# Mutating a minibinder against an Aeromonas GIY-YIG nuclease family protein

The target was a GIY-YIG nuclease family protein from Aeromonas, possibly a single domain of it.

Target sequence: MVLVEEVQLPKADKGYIYFADITLNGETFTKVGYSQNPNRRFTYDLSEFELDEVQIRFRNIIPMMEWMYDFPEGTPRASYWEEFLHTVMRKSGCWHEPEHEFSGSTECYLLSPREYKAAIDYLEEQLQMMAPPNGWCIPYSMD

Starting binder sequence: SLAARRRETFKGRYRLTLELKKDGVSAAEARRRVEAFLREKLGDDERGISLMLDFTEFIMNRR

Here is the predicted structure of the unmutated complex.
């Protein structure tokens, strides 16, 4: 059985980038991904494991807004910013290959609080080069 | 302002990057040309230059 701590999703134009802490057979890591519905992303992909416990807790779910895709030469696909973030994070030395393969297991990391903050800050800085609403920032929780 | 200068430079750099990719320029050569453009526009804004070069590398190496 897969246990997901479901969260109330903020309104989004283009789905969500999520940071999900996954515990899979005693191993804990963070998956960074993109989904139209993060609460349902893993329900069936991890249900085939013969494991005592699969737990998923979202550190962050970032609503992607239409202004983030207003590029001069056309609108990229909705997963664009998540793809971009992976190219940077994979080079930062926190990339992690989980013991067990699953859909998305190549997009996982071991993120200390400092590394998590750095990833959020980097993404925010990149998005602030688009035309954000006044005062916009990525929601960030210390909880 | 710094934010406005970065946004305007970002637009020009984005167009340059796409044109170089369309023309088949190597990622390494595209980085050099885009960096020269960024130095001209942003001067001593090293963080802005770094952020914008990361974008260029992503676009050039994407599929």
């Amino acid at each position: 059985m897969v246990l997901v701590e479901e969260v109330q999703l903020p309104k989004a134009d283009k789905g969500y980038i999520y940071f999900a802490d996954i515990t899979l057979n005693g191993e804990t890591f963070t998956k960074v991904g993109y989904s139209q519905n993060p609460n349902r992303r893993f329900t069936y992909d991890l249900s085939e494991f013969e494991l005592d416990e699969v737990q998923i807790r979202f550190r962050n779910i970032i609503p992607m807004m239409e202004w983030m895709y207003d590029f001069p030469e056309g609108t990229p696909r909705a997963s664009y910013w998540e793809e971009f973030l992976h190219t940077v994070m994979r080079k930062s030395g926190c990339w992690h290959e989980p013991e067990h393969e699953f859909s998305g297991s190549t997009e996982c990391y071991l993120l200390s609080p400092r590394e998590y903050k750095a990833a959020i800050d980097y993404l925010e800085e990149q998005l602030q080069m688009m035309a954000p609403p006044n005062g916009w920032c990525i929601p960030y929780s210390m909880d | 302002s710094l934010a406005a200068r970065r946004r305007e430079t970002f637009k020009g750099r984005y167009r340059l990057t796409l044109e170089l990719k369309k023309d088949g320029v190597s990622a390494a050569e595209a980085r050099r040309r885009v960096e020269a453009f960024l130095r001209e526009k942003l001067g001593d804004d090293e963080r802005g230059i770094s952020l914008m070069l990361d974008f260029t590398e992503f676009i050039m190496n994407r599929r």

All structures and binding effects described here were computed rather than measured, and may be mistaken.

1. With the binder's phenylalanine 55 mutated to asparagine, binding was predicted to weaken greatly. The ring, on helix 3, had rested against the target's Phe71 and Tyr80, and the mutant could not be placed reliably. A small polar amide was probably a poor substitute among these aromatic side chains.

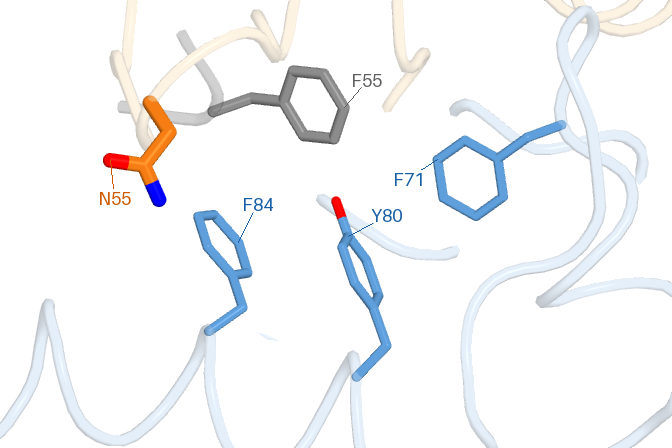
Phenylalanine 55 (gray) to asparagine (orange), overlaid on the earlier pose, with target Phe71, Tyr80 and Phe84 in blue. These views use one predicted model apiece and draw its polar contacts as dashes; only those that persist from model to model count as bonds in the text.

2. A binder carrying arginine 15 to isoleucine and phenylalanine 58 to valine was expected to bind much less strongly. Arg15, on helix 1, had touched target Pro72 and formed a salt bridge with Glu73, while Phe58, on helix 3, had covered target Tyr80, Glu83, Phe84 and Thr87. No dependable complex emerged, and the damage could not be assigned to either mutation alone.

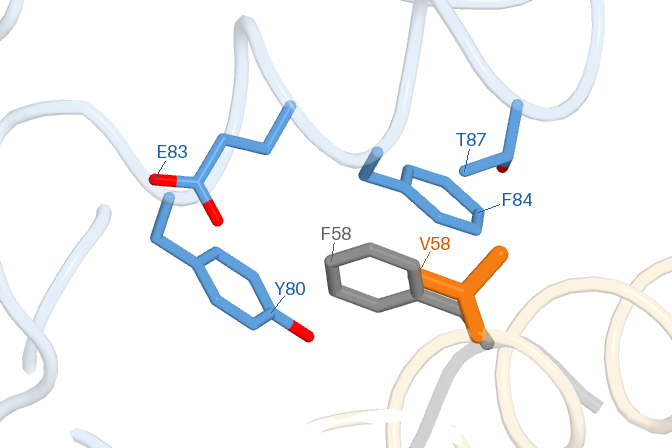
Phenylalanine 58 to valine, overlaid on the earlier pose, with target Tyr80, Glu83, Phe84 and Thr87.

3. Alanine 4 to glutamate, together with arginine 15 to histidine, made predicted binding stronger. Position 4, on helix 1, had no lasting contact before or after, and His15 only grazed target Glu73, giving up the salt bridge and the contact with Pro72. The contacts did not explain the gain. This mutant replaced the starting binder as the working design.

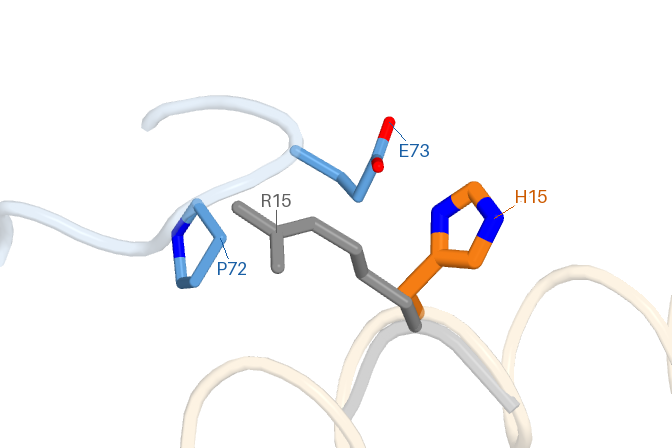
Arginine 15 to histidine, with target Pro72 and Glu73.

4. When arginine 7 was changed to alanine, the modelled interaction weakened. From helix 1, Arg7 had lain against target Met129 and Ala131, whereas alanine scarcely reached Met129. Arginine offers a long hydrocarbon stem as well as a charge, and that stem probably supplied useful packing.

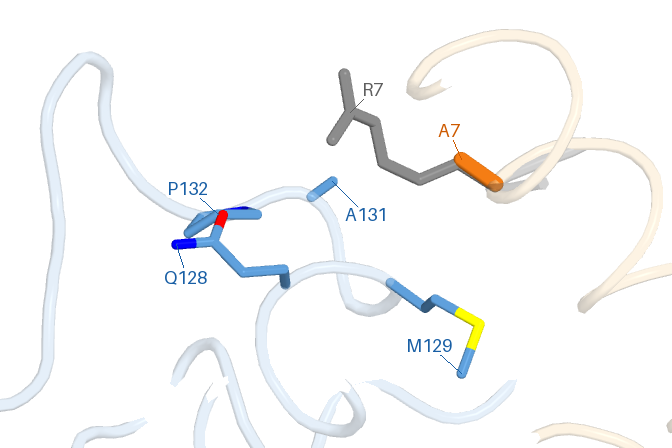
Arginine 7 to alanine, with target Gln128, Met129, Ala131 and Pro132.

5. Given phenylalanine 10 to isoleucine and leucine 51 to glutamine, the binder was predicted to hold far less tightly. Phe10, on helix 1, had met target Phe71, Met129 and Met130. Leu51, on helix 3, had nestled among target Tyr122, Glu125, Gln126 and Met129. The mutant had no convincing placement, plausibly through lost hydrophobic packing, though the two effects were not separated.

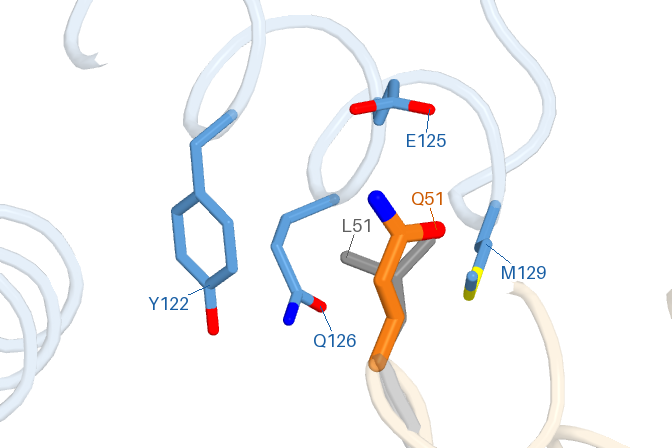
Leucine 51 to glutamine, overlaid on the earlier pose, with target Tyr122, Glu125, Gln126 and Met129.

6. Arginine 7 to tryptophan made computed binding weaker. The indole kept target Ala131 but exchanged Met129 for Met130 and Pro132. The binder's Glu4, Arg6 and Tyr14 found new contacts, while Tyr14 and Leu18 no longer leaned on target Glu73. The bulky ring may have shifted how helix 1 sat.

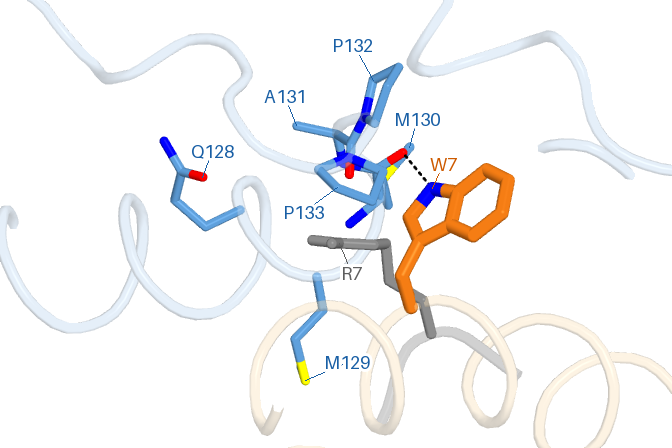
Arginine 7 to tryptophan, with the target stretch from Gln128 to Pro133.

7. When arginine 13 was mutated to glutamine, binding was predicted to strengthen. Neither side chain at this helix 1 position engaged the target consistently, so the contacts offered no explanation. Removing a positive charge from an arginine-rich helix may have helped indirectly. Gln13 joined the working design.

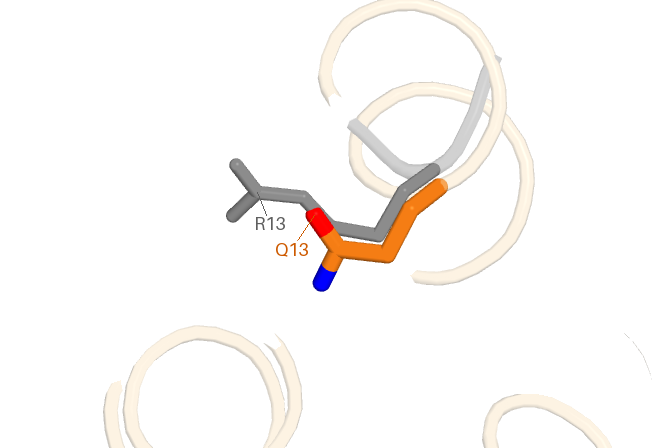
Arginine 13 to glutamine, with no target residue near enough to draw.

8. With isoleucine 59 changed to leucine, the binder was expected to bind more strongly. Both residues only brushed target Tyr80, and the binder's Arg7 lost a hydrogen bond to the backbone of target Gln128, so the contacts left the gain unexplained. Leucine suits helices better than beta-branched isoleucine and may have steadied helix 3. The mutation was kept.

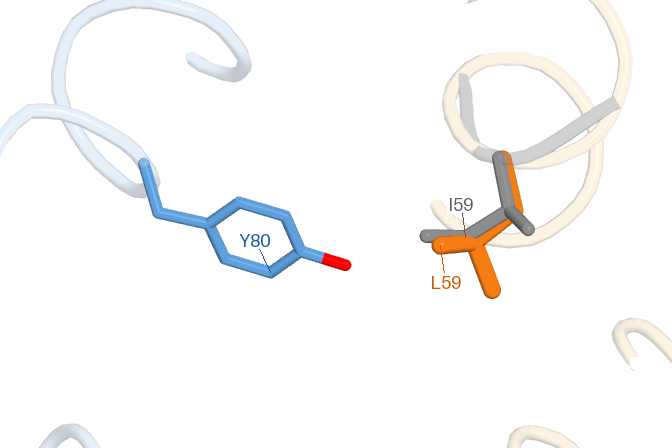
Isoleucine 59 to leucine, beside target Tyr80.

9. Aspartate 54 to asparagine lowered the predicted affinity. Asp54, on helix 3, had touched target Phe84 and hydrogen-bonded to Tyr122. Asparagine kept that bond and added one to target Lys91, but left Phe84. Other losses included the hydrogen bonds from binder His15 to target Glu73 and from the binder's Leu51 backbone to target Gln126. Removing the charge may have altered the wider fit.

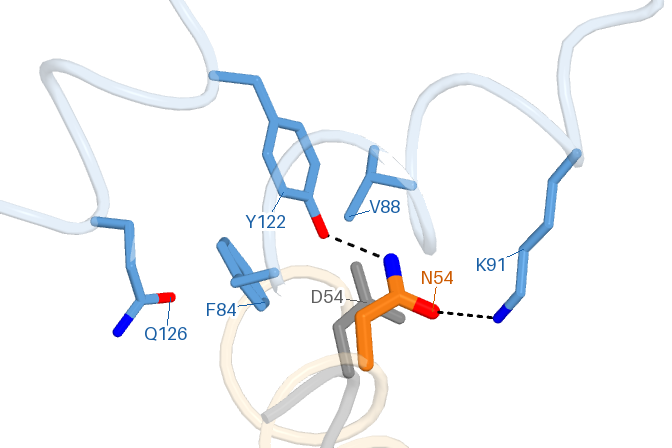
Aspartate 54 to asparagine, with target Phe84, Lys91, Tyr122 and Gln126.

10. When leucine 59 became threonine, modelled binding weakened sharply. Leu59 had made only glancing contact with target Tyr80, yet the mutant yielded no trustworthy complex. So light a contact could hardly explain this. Threonine, being polar as well as beta-branched, may have unsettled helix 3 or the binder's own core.

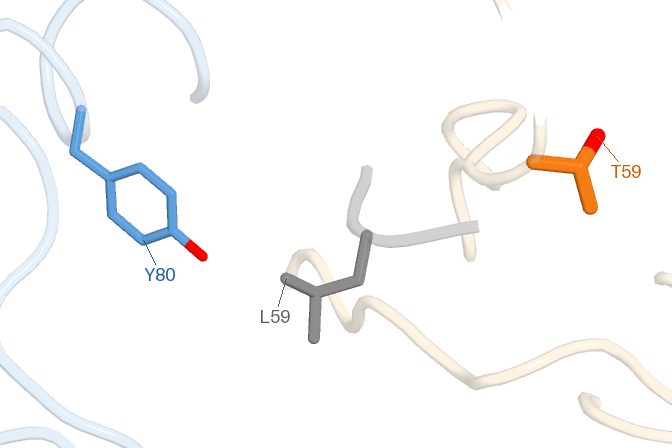
Leucine 59 to threonine, overlaid on the earlier pose, beside target Tyr80.

11. A binder with phenylalanine 58 mutated to histidine was predicted to bind far less strongly. Histidine still reached target Tyr80 and Phe84 but lost Glu83 and Thr87. Binder Phe10 also parted from target Phe71, and binder Phe55 from target Trp81. The site apparently preferred a larger, less polar ring.

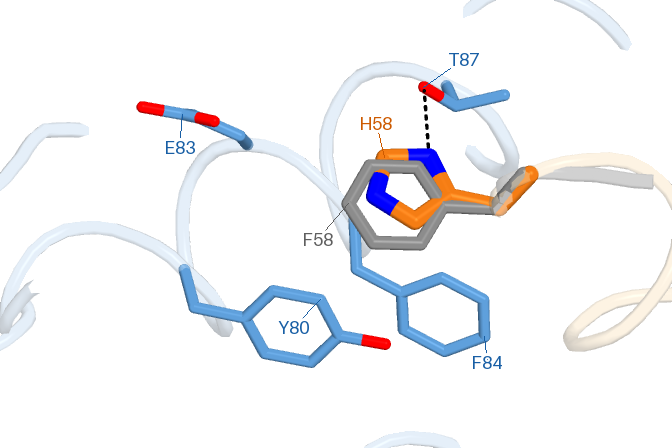
Phenylalanine 58 to histidine, with target Tyr80, Glu83, Phe84 and Thr87.

12. Leucine 51 to proline made expected binding much weaker. Besides its side-chain packing, Leu51 had formed a backbone hydrogen bond to target Gln126, and the mutant found no reliable position on the target. Proline lacks both leucine's reach and a backbone amide hydrogen, so it probably harmed the packing and the helix together.

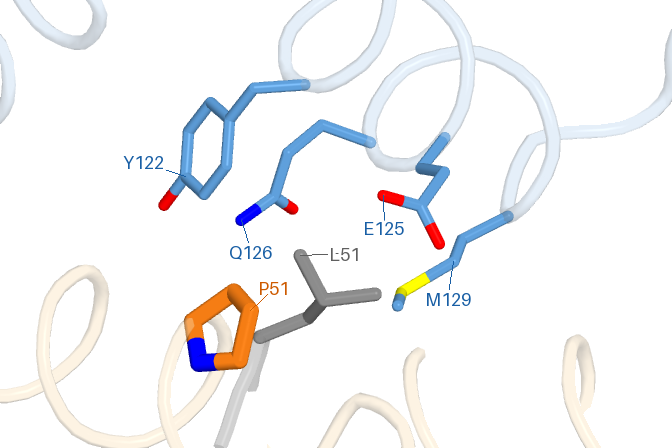
Leucine 51 to proline, overlaid on the earlier pose, with target Tyr122, Glu125, Gln126 and Met129.

13. When methionine 52 to leucine and aspartate 54 to leucine were combined on helix 3, binding was predicted to weaken. Position 52 still touched target Met129. Leu54 lay against target Val88, Lys91 and Tyr122, but left Phe84 and could not hydrogen-bond to Tyr122. The bond from binder Leu51 to target Gln126 also disappeared. These losses perhaps outweighed new contacts by the binder's Arg6, Arg7 and Arg47, but neither mutation was tested alone.

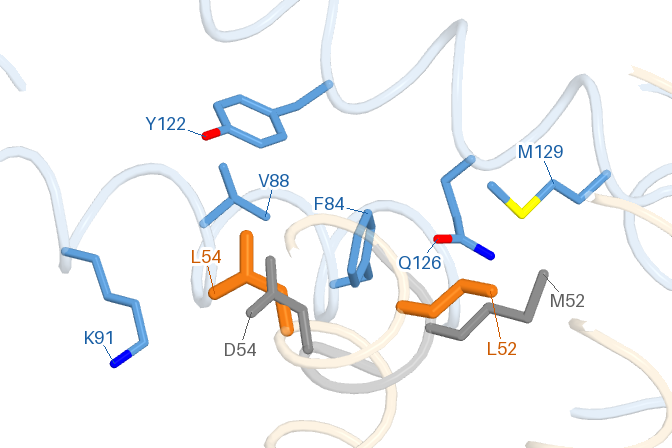
Methionine 52 to leucine and aspartate 54 to leucine, with target Phe84, Val88, Lys91, Tyr122 and Met129.

14. With lysine 11 mutated to phenylalanine, the binder was expected to hold less tightly. The ring, on helix 1, retained target Pro72 and added Met130, while binder Arg7 gained a hydrogen bond to the backbone of target Ala131. The contacts did not account for the decline, a reminder that extra contacts need not improve a design.

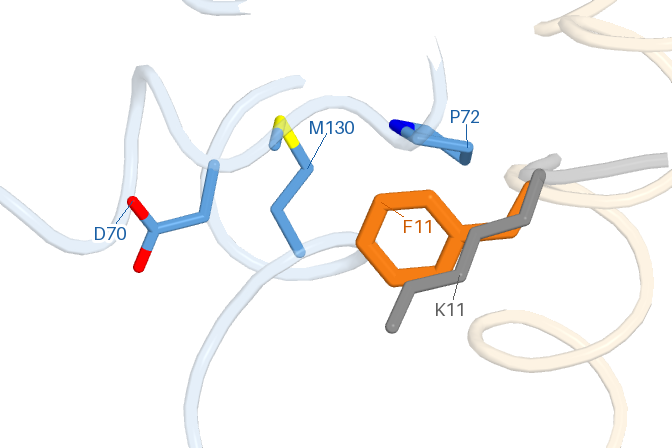
Lysine 11 to phenylalanine, with target Asp70, Pro72 and Met130.

15. Histidine 15 to arginine made computed binding stronger. His15 had by then been hydrogen-bonding to target Glu73. Arginine instead rested on Pro72 without regaining its salt bridge, and binder Leu18 lost touch with target Glu73. Packing against the proline may have been worth more. The reversion entered the working design and hinted that Glu4 had driven the gain in mutant 3, although the surrounding sequence had since changed.

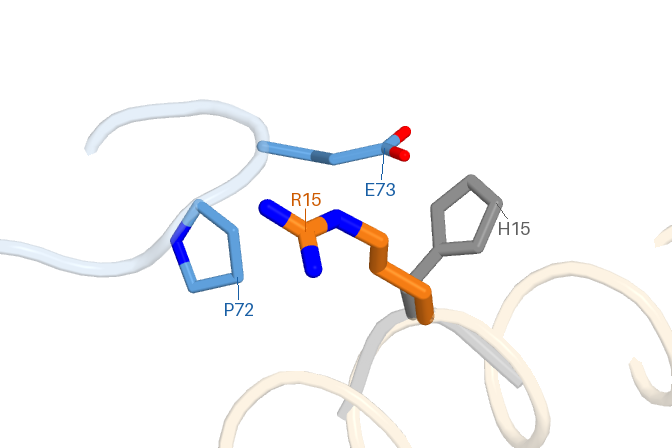
Histidine 15 to arginine, with target Pro72 and Glu73.

16. When aspartate 54 to methionine was paired with phenylalanine 55 to tyrosine, predicted binding weakened greatly. Met54 touched target Lys91 and Tyr122 but gave up the Phe84 contact and the hydrogen bond to Tyr122. Tyr55 kept target Phe71, Tyr80, Trp81 and Phe84, reached Gln126 and hydrogen-bonded to Tyr80. Helix 1 regained contacts with target Glu73 but lost Ala131. Losing the aspartate, burying a hydroxyl, or both could have been responsible.

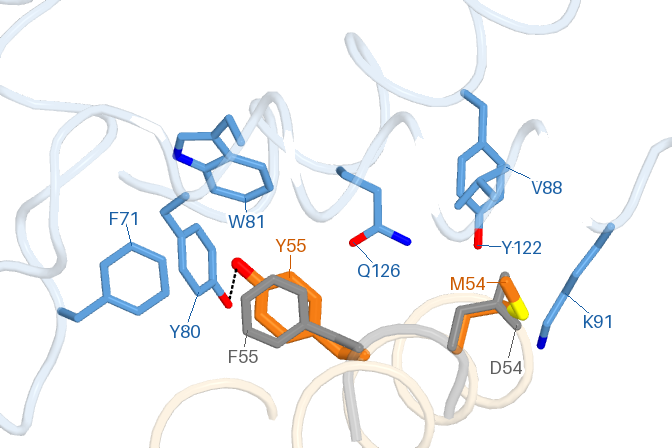
Aspartate 54 to methionine and phenylalanine 55 to tyrosine, with target Phe71, Tyr80, Trp81, Lys91, Tyr122 and Gln126.

The best design was mutant 15, which carried alanine 4 to glutamate, arginine 13 to glutamine and isoleucine 59 to leucine. Its interface was modelled with confidence, and it was predicted to bind far better than the starting binder.

Final binder sequence: SLAERRRETFKGQYRLTLELKKDGVSAAEARRRVEAFLREKLGDDERGISLMLDFTEFLMNRR

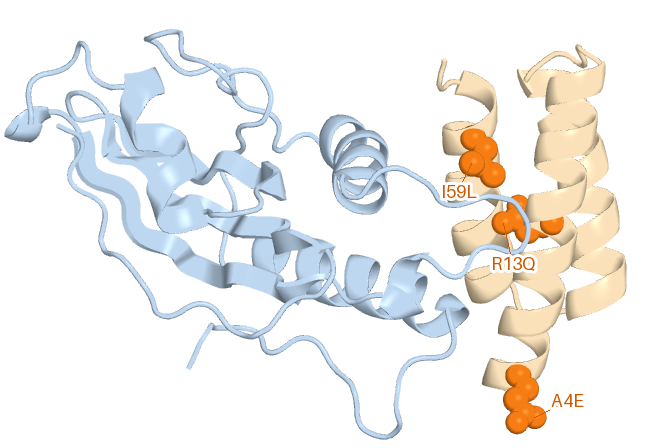
The final complex, with the target pale blue, the binder pale orange and the side chains that differ from the start as orange spheres.

The predictions favored a hydrophobic face on the binder's helix 3: phenylalanines at 55 and 58 against the target's aromatic patch around Tyr80 and Phe84, and leucine at 51 against target Tyr122 and Met129. Binder Phe10 appeared to extend that face, although it was never mutated alone. At position 54 they favored aspartate, hydrogen-bonded to target Tyr122, and at 7 and 15 they favored arginines lying against target Met129 and Pro72, respectively. Salt bridges from binder Arg47 and Glu57 to target Glu125 and Lys91 were present but untested.

The retained mutations all lay at the edge of the interface or outside it. The predictions disfavored smaller or polar residues on the hydrophobic face, proline at 51, threonine at 59, and bulky aromatic rings at 7 or 11, even when those rings added contacts.